# Reviewing a minibinder against prohead protease

An arginine projects from the β-sheet of prohead protease, offering hydrogen bonds to a binder's backbone. The binder here is a 94-residue minibinder. All structures and outcomes below are computed predictions, and none has been measured.

Target sequence: MNFKAKLRKDLLDDRILKFISKEKVYWLQSPSPSDLWIVYQIYNEKESFYVDNSNNARVYYIQVDIYTKDDYTDLEEIIRTVLKEKGYNLGTCADLYEKETGLYHKAMRFVYTDIL

Starting binder: GFDLENVAFDGAIFVVRMTFTFLETGERRTGALLVGRPENPDDIREALEDVQNLLTEVANENDEDLTANLELIRIDDAGKQTVVATDTLDIEVQ

Predicted complex (target, then binder):
């Protein structure tokens, strides 16, 4: 299974789907605004290199965004918990608010290392 | 590119917000890339390379050229958002 497909599958965990329907989980691009959606992306991919080896690991740099007109605290926590359990390491997060649309936006970075 | 001459690298969080328009259809969409806590202008320039690669993927998936307006947003410790730079990118299908 390629990593893009794995990432989508991991985000569609039953615990996350208690908060959001799978049709509201989007690759790369935000749709027209609604009450709640998630965007995921892989913004970089690097190989871990050893001097005498071709490749030993592949490192994926991921961003998961929650957009909502409501409180995202519970959804954020379950995403963090599920992805940590599945081997993703949380990096920097940011909280944004767009007053004109009333949208809260949580951006979360993750790193996933795939041992080759 | 962004004019970063007067941007403070003091541990604040930065985000690149993008609004892009497909040139044939006129359709508009948005995206955002979290930069993190850049320490110098090169960290932001690296994020811009990621933005360009992502937007090229968008153009290729839609088989349509696009123009993107980019905003570099600085978020201070109090959560105040400030647009500190802007740019425009023209992206062609590869």
């Amino acid at each position: 299974m390629n990593f893009k497909a794995k990432l989508r599958k991991d985000l569609l965990d039953d615990r996350i789907l208690k908060f959001i329907s799978k049709e509201k989980v989007y690759w790369l691009q935000s749709p027209s605004p609604s009450d709640l959606w998630i965007v995921y992306q892989i913004y970089n991919e690097k190989e871990s290199f050893y001097v005498d080896n071709s490749n030993n690991a592949r490192v994926y740099y991921i961003q998961v965004d929650i957009y909502t007109k409501d409180d995202y605290t519970d959804l954020e926590e379950i995403i963090r918990t599920v992805l940590k359990e599945k081997g993703y390491n949380l990096g920097t997060c940011a909280d944004l608010y767009e007053k004109e649309t009333g949208l809260y936006h949580k951006a979360m970075r993750f790193v996933y290392t795939d041992i080759l | 590119g962004f004019d970063l001459e007067n941007v403070a690298f003091d541990g604040a969080i930065f985000v690149v917000r993008m609004t892009f328009t497909f040139l044939e259809t006129g359709e508009r969409r948005t995206g955002a890339l979290l930069v993190g806590r850049p320490e110098n202008p090169d960290d932001i320039r690296e994020a811009l390379e990621d933005v360009q690669n992502l937007l090229t993927e968008v153009a290729n998936e839609n088989d349509e050229d696009l123009t993107a307006n980019l905003e570099l947003i600085r978020i201070d410790d109090a959560g105040k958002q400030t647009v500190v730079a802007t740019d425009t990118l023209d992206i062609e299908v590869q």

The binder's second strand crosses the sheet, where the backbone of A32, L34 and V35 hydrogen-bonds to target Q41, Q63 and that arginine, R109. The binder's helix lies against target L28, Q29 and Y43. Each trial modifies the template, meaning the best design so far.

## 1. L34H

In the model, L34H appears to compromise binding severely. Binder L34 rests against target T92, C93, A94, A107 and R109, whereas the histidine variant cannot be placed reliably. A polar ring probably suits this patch poorly.

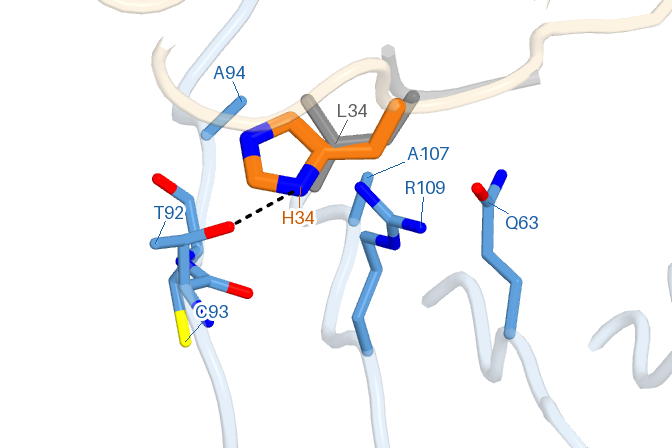
Binder L34H, old side chain gray and new orange, with target Q63, T92, A107 and R109 among the blue residues. The close-ups each come from a single predicted structure, whose polar contacts are dashed; only those that persist from model to model count as bonds in the text.

## 2. E57I and Q81R

Swapped into the template, E57I and Q81R are predicted to impair binding greatly. Binder E57 touches target L28, while binder Q81 meets target L96 and hydrogen-bonds to the Y97 backbone. No dependable complex emerges, and either substitution could be responsible.

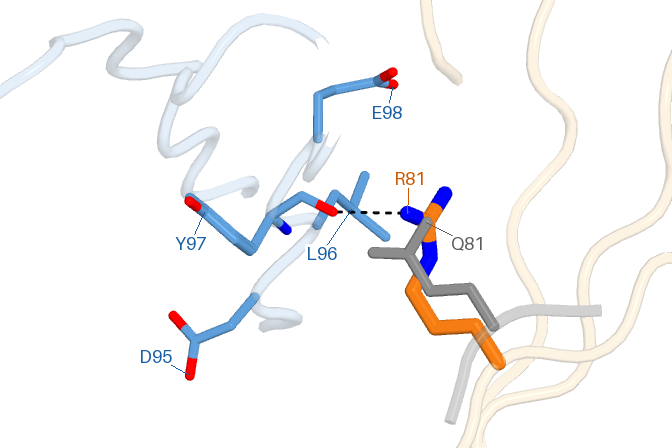
Binder Q81R beside target D95, L96, Y97 and E98.

## 3. L54K

L54K seems to hurt predicted binding badly. The leucine sits against target L28 and Y43, and with lysine the docking becomes uncertain. Burying a charge between these hydrophobic side chains is the likely cost.

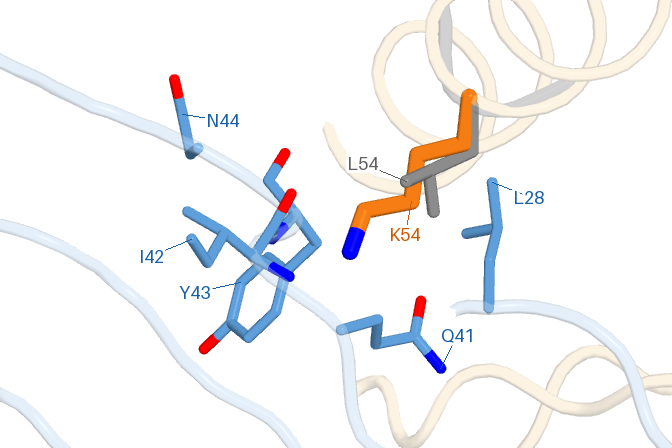
Binder L54K, laid onto the earlier design's pose, near target L28, Q41 and Y43.

## 4. L34Y

Against the template, L34Y is predicted to make a far poorer binder. The leucine's fit against target T92 through A94 gives way to an unresolved binding mode. Since histidine also fares badly, the patch may have trouble accommodating rigid rings.

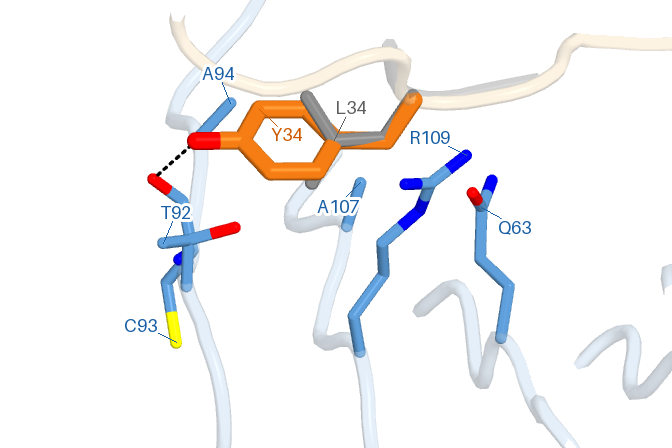
Binder L34Y among target Q63, T92, C93, A94, A107 and R109.

## 5. E61W

The E61W variant should bind about as well as the template, which stays. Glutamate's salt bridge to target K4 and hydrogen bond to target W27 are exchanged for tryptophan packing against W27. Binder N62 gains a hydrogen bond to target Q29, while binder R29, T30 and V58 lose interactions with that loop. These changes plausibly cancel.

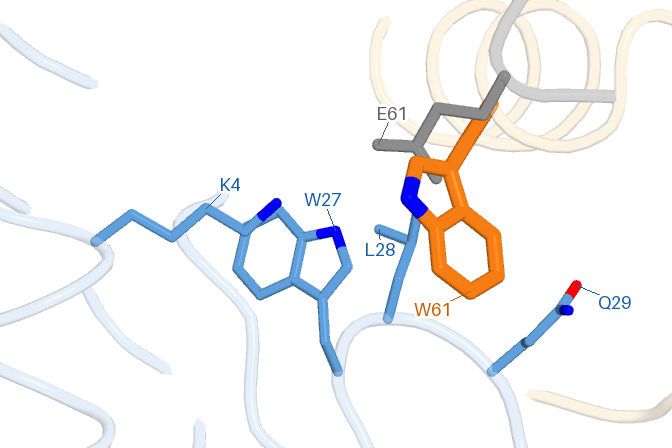
Binder E61W with target K4, W27, L28 and Q29.

## 6. I13Q and L34Y

The binder takes I13Q and L34Y, and a large predicted impairment follows. Both original side chains touch target T92, and the variant finds no convincing placement. L34Y alone suffices for such a loss, so the effect of I13Q is unknown.

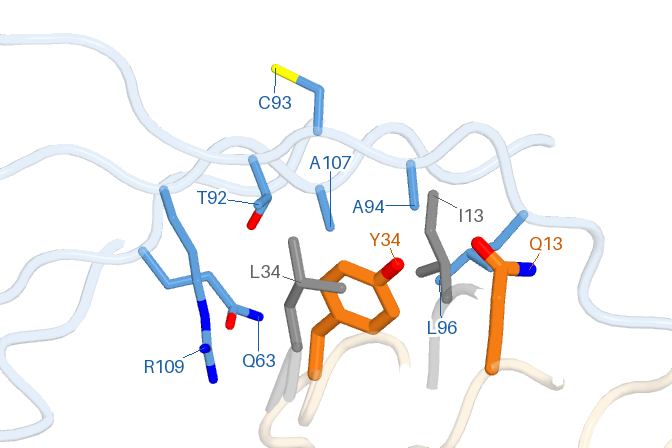
Binder L34Y and I13Q near target T92, A94, L96 and R109.

## 7. F20L

As modelled, F20L appears neutral, and it is not kept. The phenylalanine touches target Q29, while leucine makes no lasting contact, and the backbone hydrogen bond between binder T30 and target S30 disappears. Both interactions seem dispensable here.

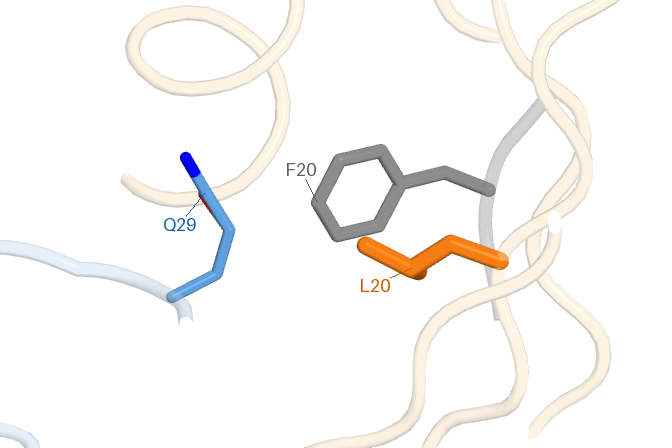
Binder F20L beside target Q29.

## 8. A32Q and L34Y

Introduced together, A32Q and L34Y sharply impair computed binding. Binder A32 normally holds target Q41 and Q63 through its backbone, but this variant has no trustworthy position. The tyrosine could explain the whole loss, leaving glutamine's role open.

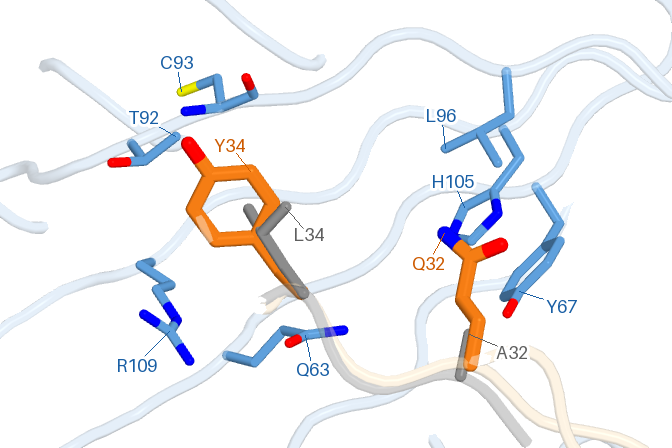
Binder L34Y and A32Q, laid onto the earlier design's pose, near target Q63, Y67, H105 and R109.

## 9. G36N and D50V

G36N with D50V seems to hurt modelled binding greatly. Binder G36 only grazes target T92 and R109, as binder D50 does target Y43 and N44. The variant's docking is unresolved. Asparagine may crowd a spot where glycine fits, but neither substitution is tested alone.

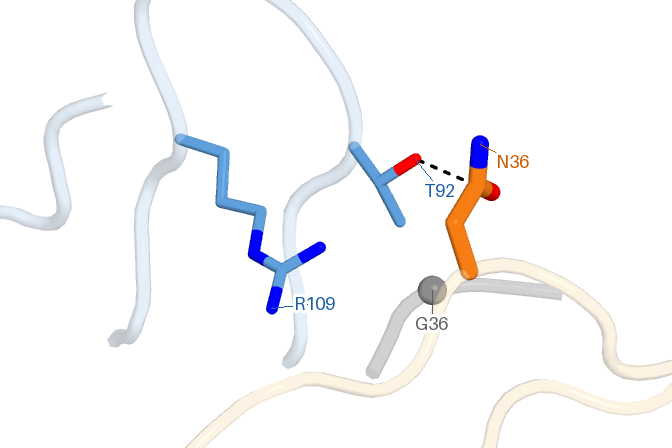
Binder G36N beside target T92 and R109.

## 10. V35E and L54I

Relative to the template, V35E and L54I are predicted to leave a much poorer binder. Binder position 35 loses its backbone hydrogen bond to target R109, and the glutamate forms no salt bridge in return. Binder I54 still packs against target Y43, but no longer against L28. Either loss could matter.

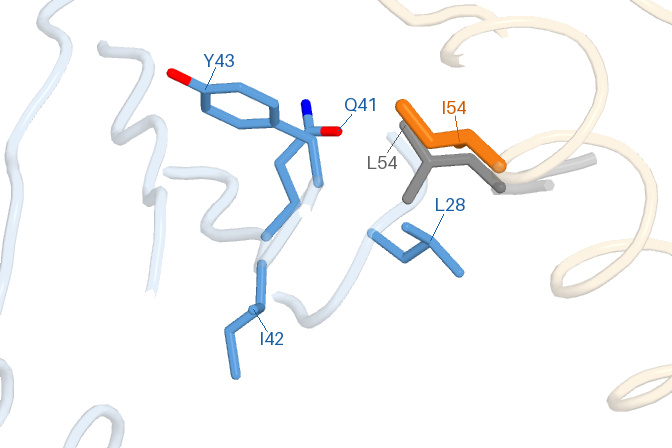
Binder L54I with target L28, Q41, I42 and Y43.

## 11. F20L and L54K

The variant with F20L and L54K should bind far less tightly than the template. The original residues contact target Q29, L28 and Y43, and no credible arrangement replaces this. The earlier single substitutions point to lysine as the cause.

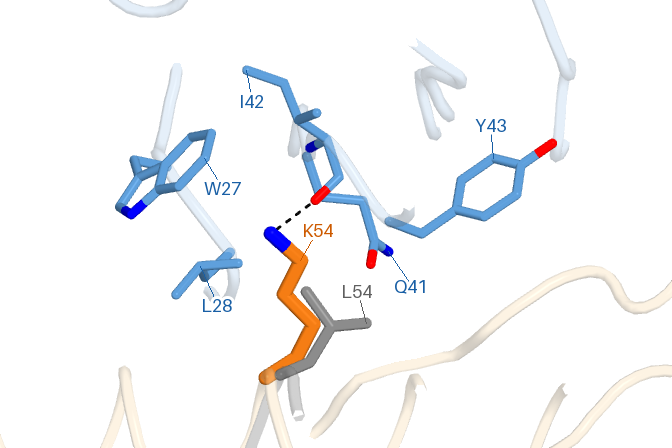
Binder L54K near target W27, L28, Q41 and Y43.

## 12. A32E and L54K

The binder receives A32E and L54K, and predicted binding falls steeply. The complex is too uncertain to show whether the contacts with target Q41, Q63, L28 and Y43 survive. Lysine again suffices as an explanation, so the glutamate cannot be judged.

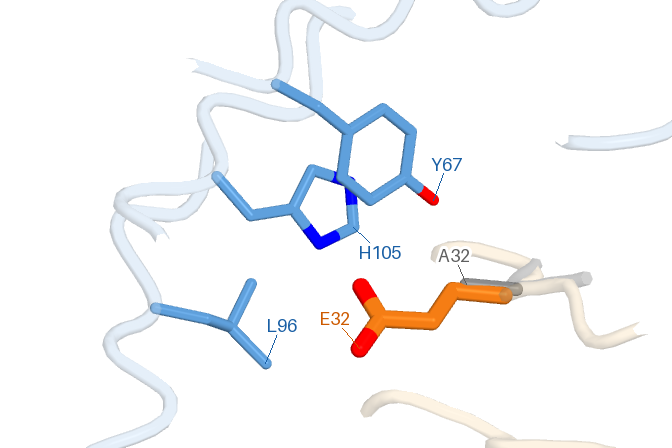
Binder A32E, laid onto the earlier design's pose, near target Y67, L96 and H105.

## 13. D50L

By computation, D50L appears to boost binding, and it enters the template. Aspartate hardly reaches target Y43 and N44, while leucine settles against both, although binder V58 loses touch with target Q29. A nonpolar side chain probably covers the tyrosine ring better than a carboxylate that prefers water.

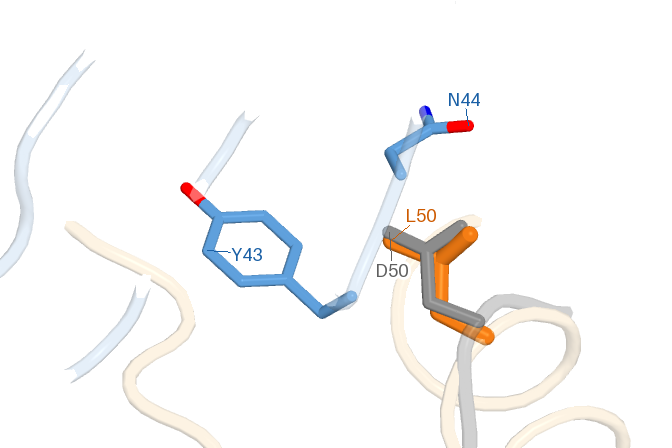
Binder D50L beside target Y43 and N44.

## 14. R29L

Placed in the new template, R29L impairs predicted binding and is dropped. Arginine and leucine both lie against target Q29 and P31, so the contacts do not explain the difference.

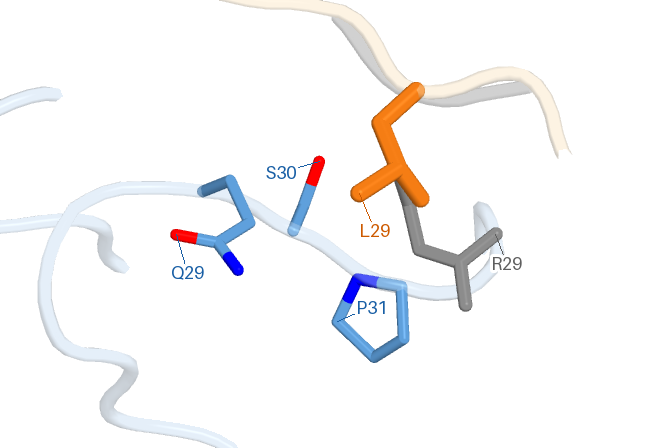
Binder R29L with target Q29, S30 and P31.

## 15. T19R and L54I

T19R with L54I seems to help modelled binding, and both are carried forward. Binder T19 has no stable partner on the target, whereas R19 forms a salt bridge with target E98. Binder I54 only brushes target L28, Q41 and Y43, and binder V58 regains target Q29. Since packing at position 54 loosens, the salt bridge is a plausible source of the gain, though no variant isolates it.

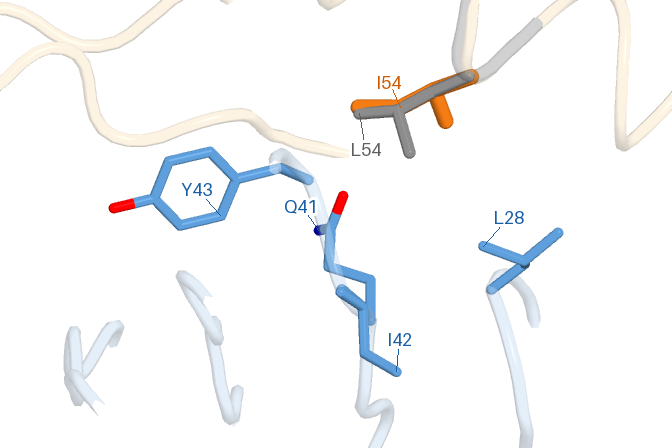
Binder L54I near target L28, Q41, I42 and Y43.

## 16. A32I

Against the template, A32I is predicted to give a far weaker binder. Isoleucine keeps the backbone hydrogen bonds to target Q41 and Q63 and adds packing with target L96 and H105. However, binder L34 loses target A107, and binder V58 loses target Q29. The branched side chain may wedge the strand away from its best fit.

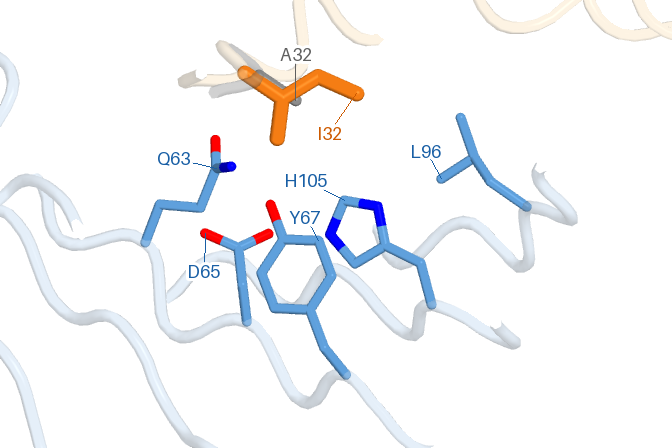
Binder A32I among target Q63, D65, Y67, L96 and H105.

## 17. L33N and E61W

The variant with L33N and E61W should bind much less tightly than the template. Binder position 33 trades packing against target Y43 for hydrogen bonds to target Q41 and R109, and W61 again swaps polar contacts for packing with target W27. Binder N62 gains a hydrogen bond to target Q29, but binder F20 and R29 lose interactions there, and binder L34 loses target A107. E61W is neutral in an earlier template, so uncovering Y43 is the likelier cause.

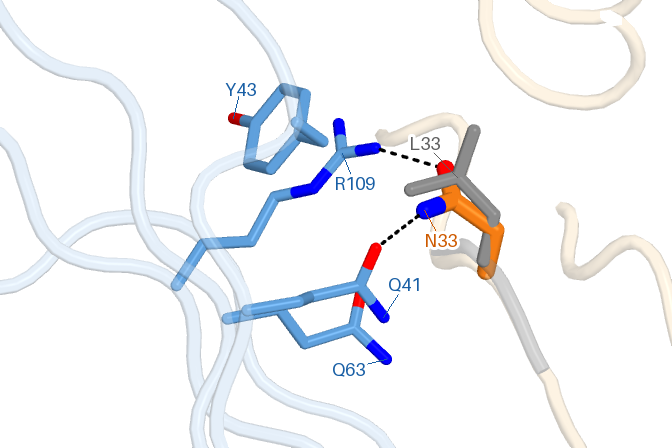
Binder L33N with target Q41, Y43, Q63 and R109.

## 18. N62F and D63G

The binder is changed by N62F and D63G. Predicted binding improves, and both join the template. Binder F62 lies against target Q29, which asparagine only skims, while position 63 has no steady target contact in either form. Binder T30 recovers its backbone hydrogen bond to target S30, binder F20 and V58 lose target Q29, and binder R29 loses a hydrogen bond to the target P31 backbone. The ring may cover the target loop while glycine eases the turn after the helix, but their shares cannot be separated.

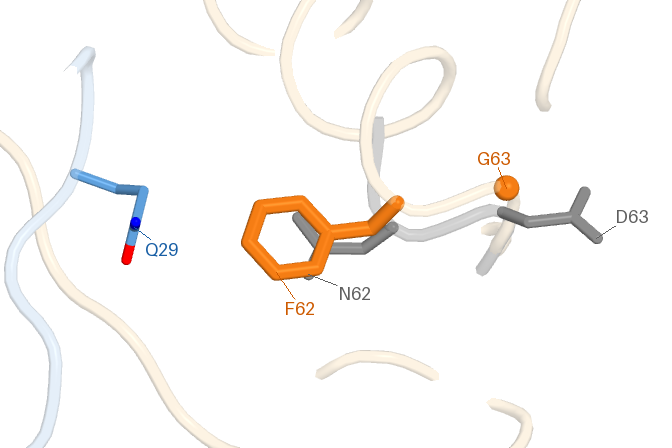
Binder N62F and D63G near target Q29.

## The resulting design

The best design comes from trial 18 and carries T19R, D50L, L54I, N62F and D63G. It is predicted to bind far better than the start, with a confidently modelled interface.

Final binder: GFDLENVAFDGAIFVVRMRFTFLETGERRTGALLVGRPENPDDIREALELVQNILTEVANEFGEDLTANLELIRIDDAGKQTVVATDTLDIEVQ

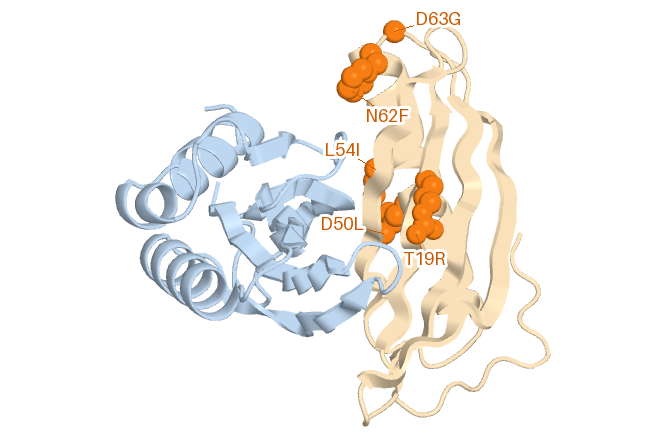
The final complex, target pale blue and binder pale orange, with side chains that differ from the start as orange spheres.

## What this target wants

The predictions favor a binder strand whose backbone meets target Q41, Q63 and R109. Along it, they prefer a small alanine at 32, leucine at 33 against target Y43, and leucine at 34 over target T92 through A94. Binder V15, I73, I75 and Q81 surround target L96, though none is tested alone.

Around this core, they favor leucine at binder position 50 and arginine at 29. Arginine at 19, facing target E98, and phenylalanine at 62, facing target Q29, have support only within paired substitutions. Binder positions 20 and 61 tolerate the single changes tried, and 54 appears to need an aliphatic side chain.

The predictions disfavor histidine or tyrosine at binder position 34, lysine at 54, isoleucine at 32, and probably asparagine at 33 and glutamate at 35. Added contacts seem worthwhile only when the central strand keeps its fit.